# Designing a nanobody against a Runella LytTR-type domain

A protein surface that mixes greasy side chains with polar groups poses a double problem. A binder must cover the nonpolar patches closely, yet supply partners for the hydrogen-bonding groups it takes away from water. The site considered here, on an HTH LytTR-type domain-containing protein from Runella, is such a surface. Every structure and outcome below is computed, and no affinity has been measured.

Target sequence: MMNTYSFPLSTLGLPNLMIQTSDGKRPVNISEIVFLESARNYTFAYLTDGSRVITSKTIGIFESPFAKHGFIRINKSIIANLSYITESCKNEGYAIRLLNGQWHTCSRRRTSKVKKVIKQLKTL

Starting nanobody: QVQLVESGGGLVQPGRSLRLSCAASGYTFIIGKMAWYRQAPGKQRELVASIGVLGEADYADSVKGRFTISRDNGKNTVYLQMNSLKPEDTAVYYCNVYAYNYWGQGTQVTVSS

A model of the two together, with the target as the first chain:
Amino acid sequence: MMNTYSFPLSTLGLPNLMIQTSDGKRPVNISEIVFLESARNYTFAYLTDGSRVITSKTIGIFESPFAKHGFIRINKSIIANLSYITESCKNEGYAIRLLNGQWHTCSRRRTSKVKKVIKQLKTL
Amino acid sequence: QVQLVESGGGLVQPGRSLRLSCAASGYTFIIGKMAWYRQAPGKQRELVASIGVLGEADYADSVKGRFTISRDNGKNTVYLQMNSLKPEDTAVYYCNVYAYNYWGQGTQVTVSS
Repeated sequence: MMNTYSFPLSTLGLPNLMIQTSDGKRPVNISEIVFLESARNYTFAYLTDGSRVITSKTIGIFESPFAKHGFIRINKSIIANLSYITESCKNEGYAIRLLNGQWHTCSRRRTSKVKKVIKQLKTL
Repeated sequence: QVQLVESGGGLVQPGRSLRLSCAASGYTFIIGKMAWYRQAPGKQRELVASIGVLGEADYADSVKGRFTISRDNGKNTVYLQMNSLKPEDTAVYYCNVYAYNYWGQGTQVTVSS
């Protein structure tokens, strides 16, 4: 059975992602999400507690709505939460490290935007 | 390795203000979502306020309107401005990276006449 969720947008705070589970609906605040990862026709959301949830939606659906809440797409498979980027590295490309310790390479066409956003964060 | 150092606590009279600071070091980049917690003697730690990397803040009901969380990403520092202090605000205040992997040692705030 596929997990189904709604995408409510809070008017005064960070939105919750409502996930349907076998025990009923469960709210997941998007601040609990470290990153989203594409898996063919569905998307995993990796949470700060080390768990993950699954949605039936493709990752592209999340890019625009999540961008205004501090997320950025870094490649075709990953949308990262800026609050959980811990390191970056320039090598034969550009990569970022997330709270779970994993490194992810930014795609070439997205690298300029990702670098610009990260630079702007340091001035806030 | 990330280290967090809280400062700014002290003994103050009711109605007065304090400003706490939490400086993070050991980062090669930016600090993530940060939070202030407090723990009074014999009580469990409770969330006071949190702030994301873009400055989005959230507060416990008991401090809304009196406390303000802010951050300076250039200094990797988070602040808690505490106005209109009450005796029930007496506690050790801890800063924390939201994922609970990094905690400071705390700073004592005592509100008493």

Residues are numbered sequentially along each chain, not by an antibody convention. In the starting model, the binder's CDR1 residues F29 and I30 lie against a target patch that includes I85, I118, L121 and K122. CDR2 meets target L14, G70, L82, S83 and L121, while Y98 in CDR3 rests on target Y84. Framework residues N73 and G74 hydrogen-bond to the backbone near the target's C-terminus. Each mutant is made from the running best, initially this design, and compared with it.

1. According to the prediction, V53F binds the target worse than the running best. Binder V53, in CDR2, sits against target L82, S83 and L121, and its backbone hydrogen-bonds to S83. With phenylalanine, the model finds no reliable placement for the binder. The ring is suitably nonpolar but probably too large for a space that valine already fills. V53 stays.

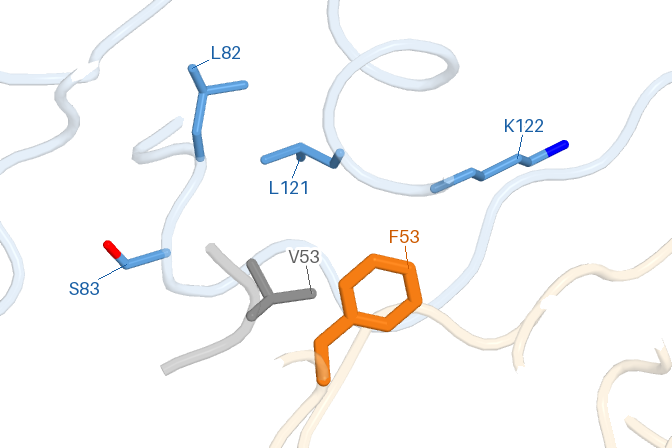
V53F beside target L82, S83, L121 and K122, with the old side chain gray, the new one orange and target residues blue. The close-ups each come from a single predicted structure, whose polar contacts are dashed; some don't hold up in repeat predictions, and the text doesn't count them.

2. Introduce F29L and what you get is a predicted decline in binding. In CDR1, F29 spreads across target I85, E87, I118 and K122, whereas the leucine mutant has no dependable docking position. Leucine keeps the hydrophobic character but presumably covers less of this patch than a flat ring does. F29 is retained.

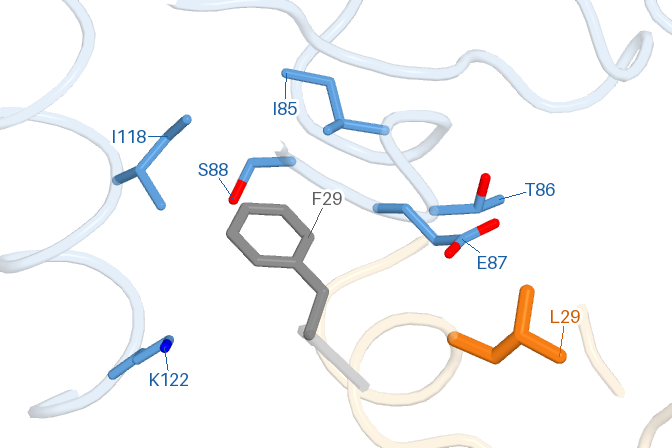
F29L, superimposed on the earlier pose, with target I85, E87, I118 and K122.

3. It seems from the model that K33V binds less strongly than the running best. Binder K33, in CDR1, only grazes target S31, S83 and Y84, yet replacing it leaves the complex poorly defined. A short, uncharged valine may lack the reach and polarity that these hydroxyl-bearing neighbors favor. The mutation is dropped.

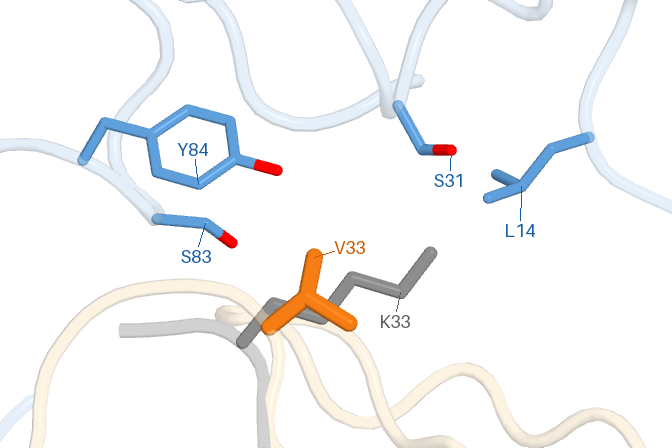
K33V, superimposed on the earlier pose, with target S31, S83 and Y84.

4. The computed effect of T28Y on binding is detrimental. T28, in CDR1, brushes target T86. Tyrosine offers more surface, but the binder's position becomes uncertain. So faint an original contact does not explain the loss, and T28 stays.

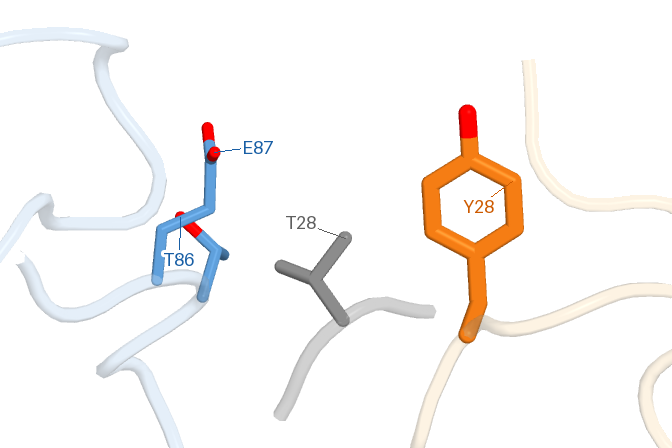
T28Y, superimposed on the earlier pose, near target T86 and E87.

5. According to the prediction, V53Y binds worse than the running best. Valine's fit against target L82, S83 and L121 again gives way to an unresolved arrangement. Both aromatic replacements fare poorly, with or without a hydroxyl, which points to bulk as the likely problem. Valine is kept.

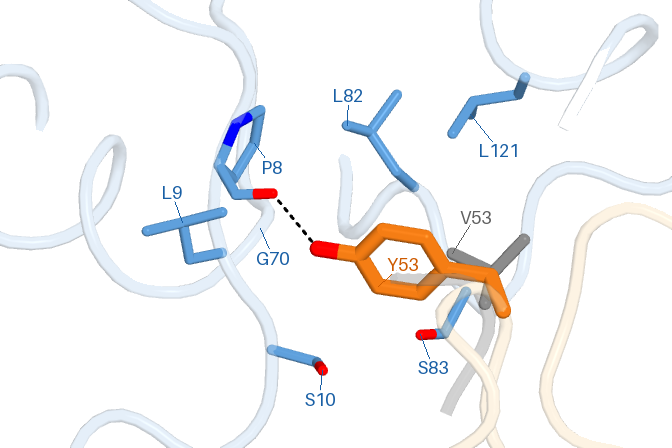
V53Y among target residues including L82, S83 and L121.

6. Introduce G32Q and predicted binding declines. Binder G32, in CDR1, lies just within reach of target S83. Glutamine could in principle add hydrogen bonds, but the model cannot place the mutant with any assurance. There may be no room for its side chain, so close to the target. G32 remains.

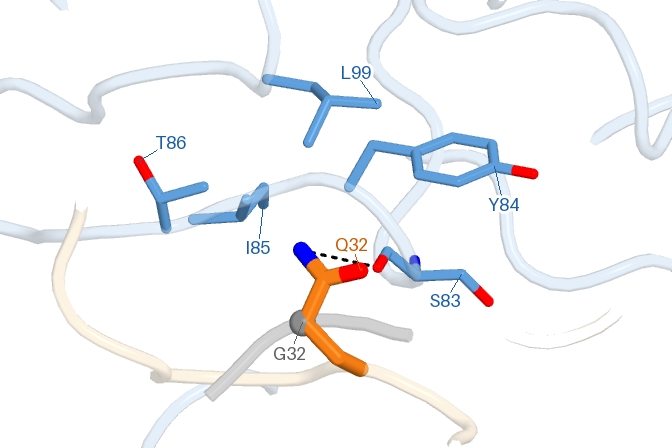
G32Q beside target S83, Y84, I85 and T86.

7. It seems that G52D, as modelled, binds less strongly than the running best. This CDR2 glycine also makes glancing contact with target S83, and aspartate leaves the docking in doubt. A carboxylate is costly to strip of water, and here it might also crowd the backbone hydrogen bond of neighboring binder V53. Glycine stays.

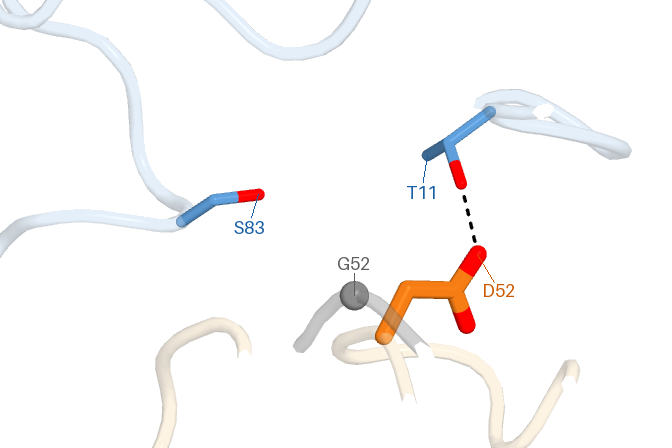
G52D near target T11 and S83.

8. The predicted effect of N101F is detrimental. N101, in CDR3, has no consistent contact with the target, and the phenylalanine mutant yields no trustworthy complex. The contacts offer no explanation, though an effect on the loop's shape is possible. N101 is kept.

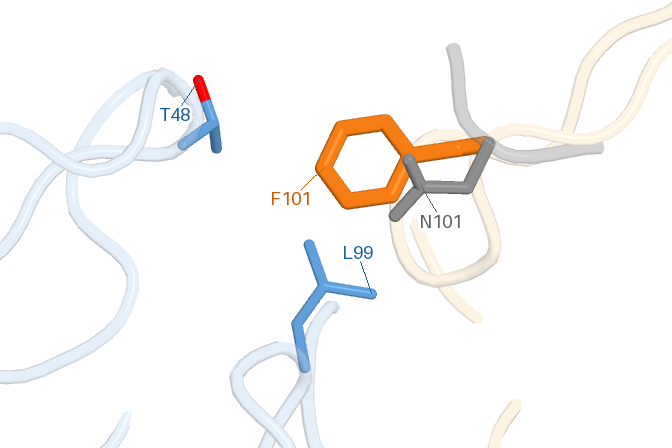
N101F, superimposed on the earlier pose, with target T48 and L99.

9. According to the prediction, G32L binds worse than the running best. In place of glycine's light touch on target S83, there is again no settled binding arrangement. Polar and nonpolar replacements both lose ground, suggesting that binder position 32 needs glycine's small size or backbone freedom. Leucine is discarded.

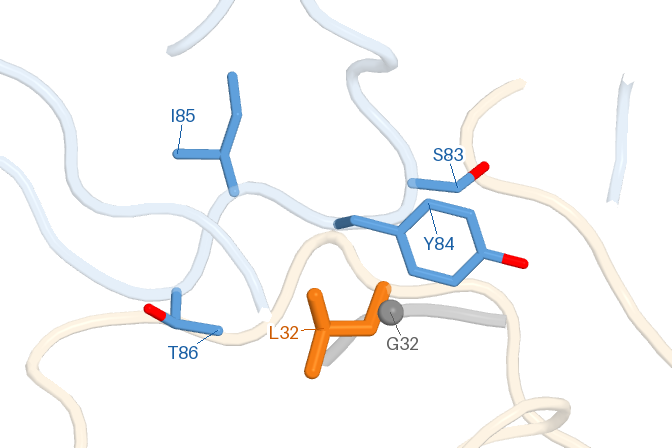
G32L beside target S83, Y84, I85 and T86.

10. Introduce L54S and the model reports a decline in binding. L54, in CDR2, lies against target G70 and L121, while the serine mutant cannot be positioned reliably. A small hydroxyl-bearing side chain is probably a poor cover for this largely nonpolar spot. The mutation is not adopted.

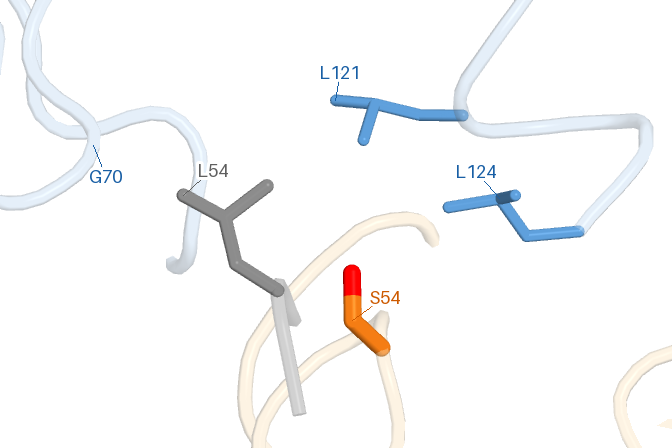
L54S near target G70, L121 and L124.

11. It seems that L54V binds more strongly than the running best, by the model's estimate. Valine keeps the contact with target G70 but no longer reaches L121, so added contact at this position does not explain the gain. Taken with serine, the result suggests that the spot favors a nonpolar side chain, and that a compact one may let the loop seat better. L54V joins the running best.

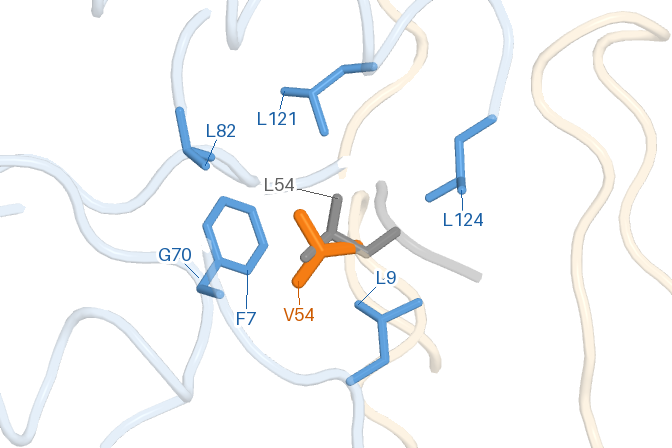
L54V among target residues including G70, L82 and L121.

12. The effect of A99L on computed binding is detrimental. Binder A99, in CDR3, lightly meets target T86 and L99. A larger hydrophobic group might be expected to extend that contact, but the mutant's orientation is indeterminate. Leucine may crowd the target or distort the loop, and alanine stays.

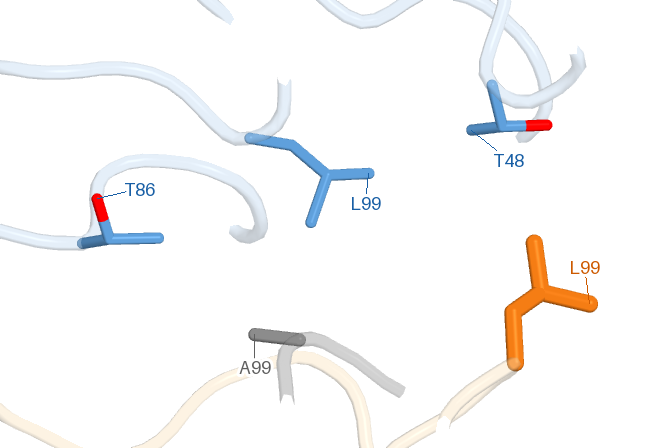
A99L, superimposed on the earlier pose, with target T48, T86 and L99.

13. According to the prediction, K33R binds better than the running best. In the design carrying V54, binder K33 now rests on target Y84 and forms a main-chain hydrogen bond with S83. Arginine preserves both interactions and adds contact with target S31, as the binder shifts position. Its longer, flat-ended side chain plausibly spans these residues better while keeping the positive charge. K33R is carried forward.

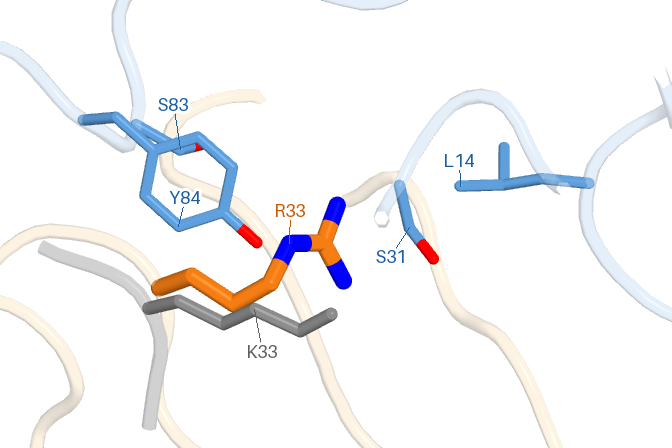
K33R with target L14, S31, S83 and Y84.

14. Introduce G55S and what you get is essentially no shift in predicted binding. Neither glycine nor serine at this CDR2 position makes lasting contact with the target. The binder does move, and its N73 loses a main-chain hydrogen bond to target L124, apparently at little net cost. With nothing gained, G55 remains.

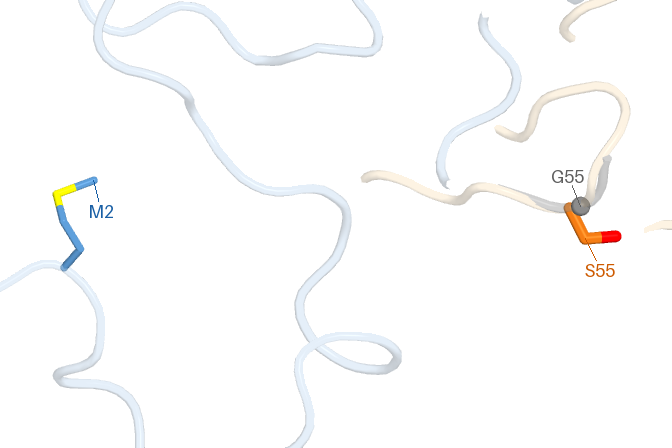
G55S with target M2.

15. It seems from the calculation that G55T binds far less strongly than the running best. Glycine has no regular target contact to lose, yet threonine leaves the complex without a credible arrangement. Since serine is tolerated, the extra methyl group is the likely cause: branching next to the backbone may strain the CDR2 turn. The mutation is dropped.

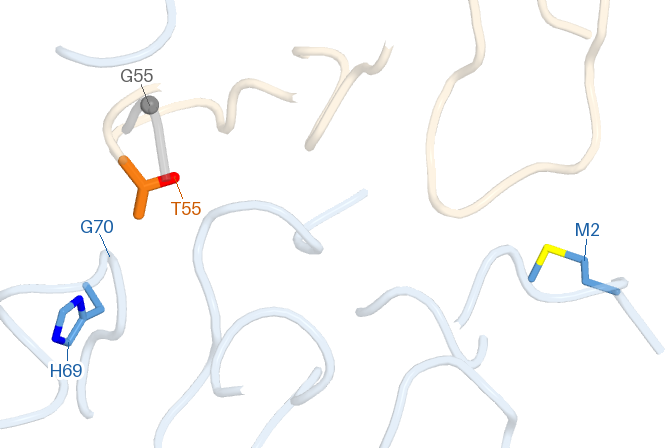
G55T with target M2, H69 and G70.

16. The predicted effect of Y100R is strongly favorable. In CDR3, Y100 only skims target T86, whereas arginine lies against target L99. Binder Y98 also gains a hydrogen bond to target E32. Arginine's long aliphatic stem can cover a leucine while its charged tip stays in water, and the new bond suggests that the loop as a whole sits better. Y100R enters the running best.

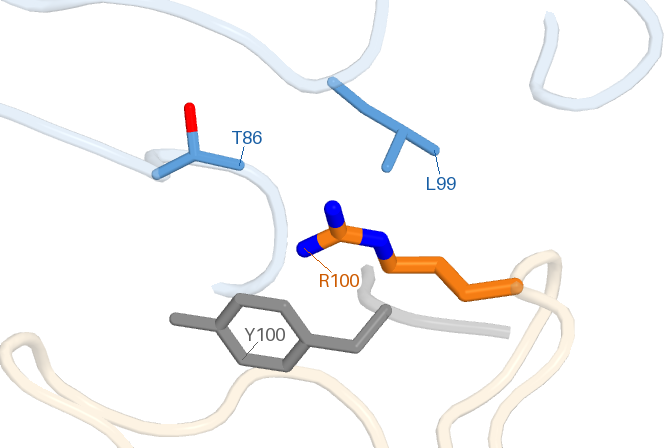
Y100R with target T86 and L99, the earlier binder superimposed on the new pose.

17. According to the prediction, R100D binds worse than the running best. Aspartate gives up the contact with target L99 and finds no stable substitute. Binder Y98 loses both its hydrogen bond and its packing with target E32, and binder A99 parts from target T48. Position 100 thus appears to support its neighbors, although length and charge change together and cannot be separated here. R100 stays.

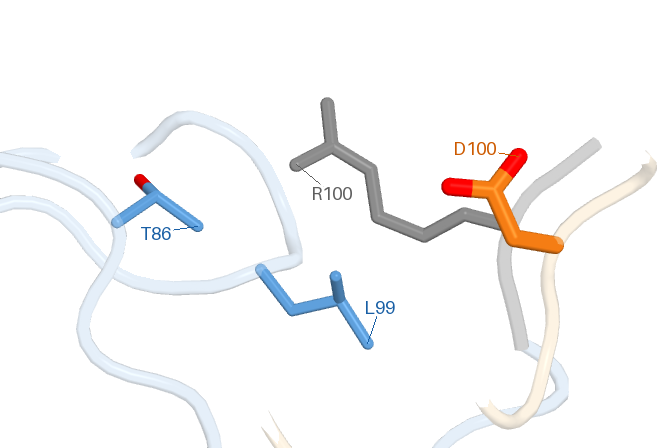
R100D near target T86 and L99.

18. Introduce R33E and predicted binding falls steeply. Arginine lies against target S31 and Y84, with its backbone bonded to S83, but the glutamate mutant has no well-defined position. Glutamate is shorter and reverses the charge, which may be unwelcome with target E32 next to S31. Arginine is retained.

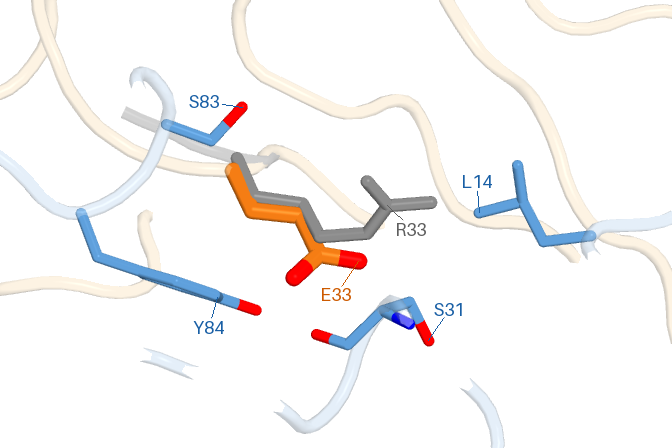
R33E, superimposed on the earlier pose, with target S31, S83 and Y84.

19. It seems that R33K, as computed, binds far less strongly than the running best. Lysine keeps the main-chain bond to target S83 and both touches and hydrogen-bonds to Y84, but loses S31. Elsewhere, binder D58 loses its hydrogen bond to the backbone of target L14, and binder Y98 separates from target E32. Positive charge alone is evidently insufficient. The loss exceeds the earlier gain from K33R, perhaps because the CDR3 contacts formed with R100 also depend on R33, which stays.

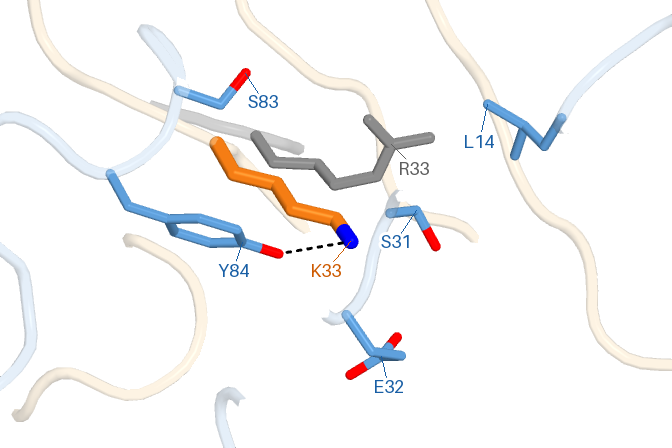
R33K with target L14, S31, E32, S83 and Y84.

The best design overall carries L54V, K33R and Y100R. It is predicted to bind far better than the starting nanobody, and its interface is modelled with confidence.

Final nanobody: QVQLVESGGGLVQPGRSLRLSCAASGYTFIIGRMAWYRQAPGKQRELVASIGVVGEADYADSVKGRFTISRDNGKNTVYLQMNSLKPEDTAVYYCNVYARNYWGQGTQVTVSS

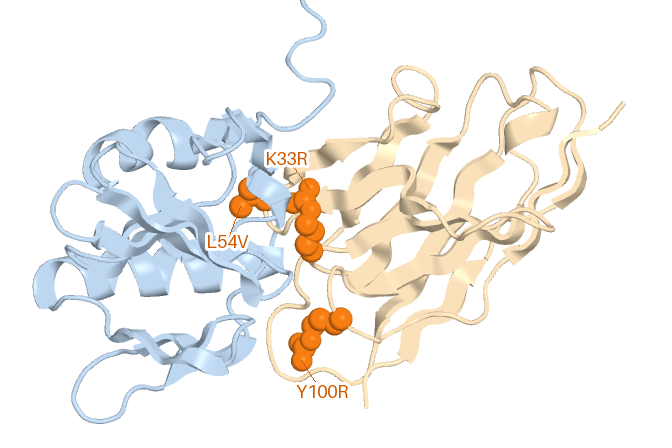
The final complex, with the target pale blue, the binder pale orange and side chains that differ from the start as orange spheres.

For this target, the predictions favor nonpolar side chains of well-matched size. The binder's aromatic F29 covers target I85 through S88, and I30 meets I118, L121 and K122. Compact valines suit binder position 53, against target L82, S83 and L121, and position 54, against G70.

Around these, the predictions favor arginine at binder position 33, spanning target S31 and Y84, and at position 100, against L99. Hydrogen bonds complete the modelled interface. Target S83 accepts or donates bonds to binder E56 and the backbones of R33 and V53. Binder Y98 bonds to target E32, D58 to N29 and the L14 backbone, and N73 to the backbone at L121 and L124, although these binder side chains, like I30 and E56, are never varied.

The predictions disfavor aromatic rings at binder positions 28, 53 and 101, leucine at 29 and 99, serine at 54 and threonine at 55. They also argue against replacing the glycines at 32 and 52, placing acidic residues at 33 or 100, and treating lysine as a substitute for R33.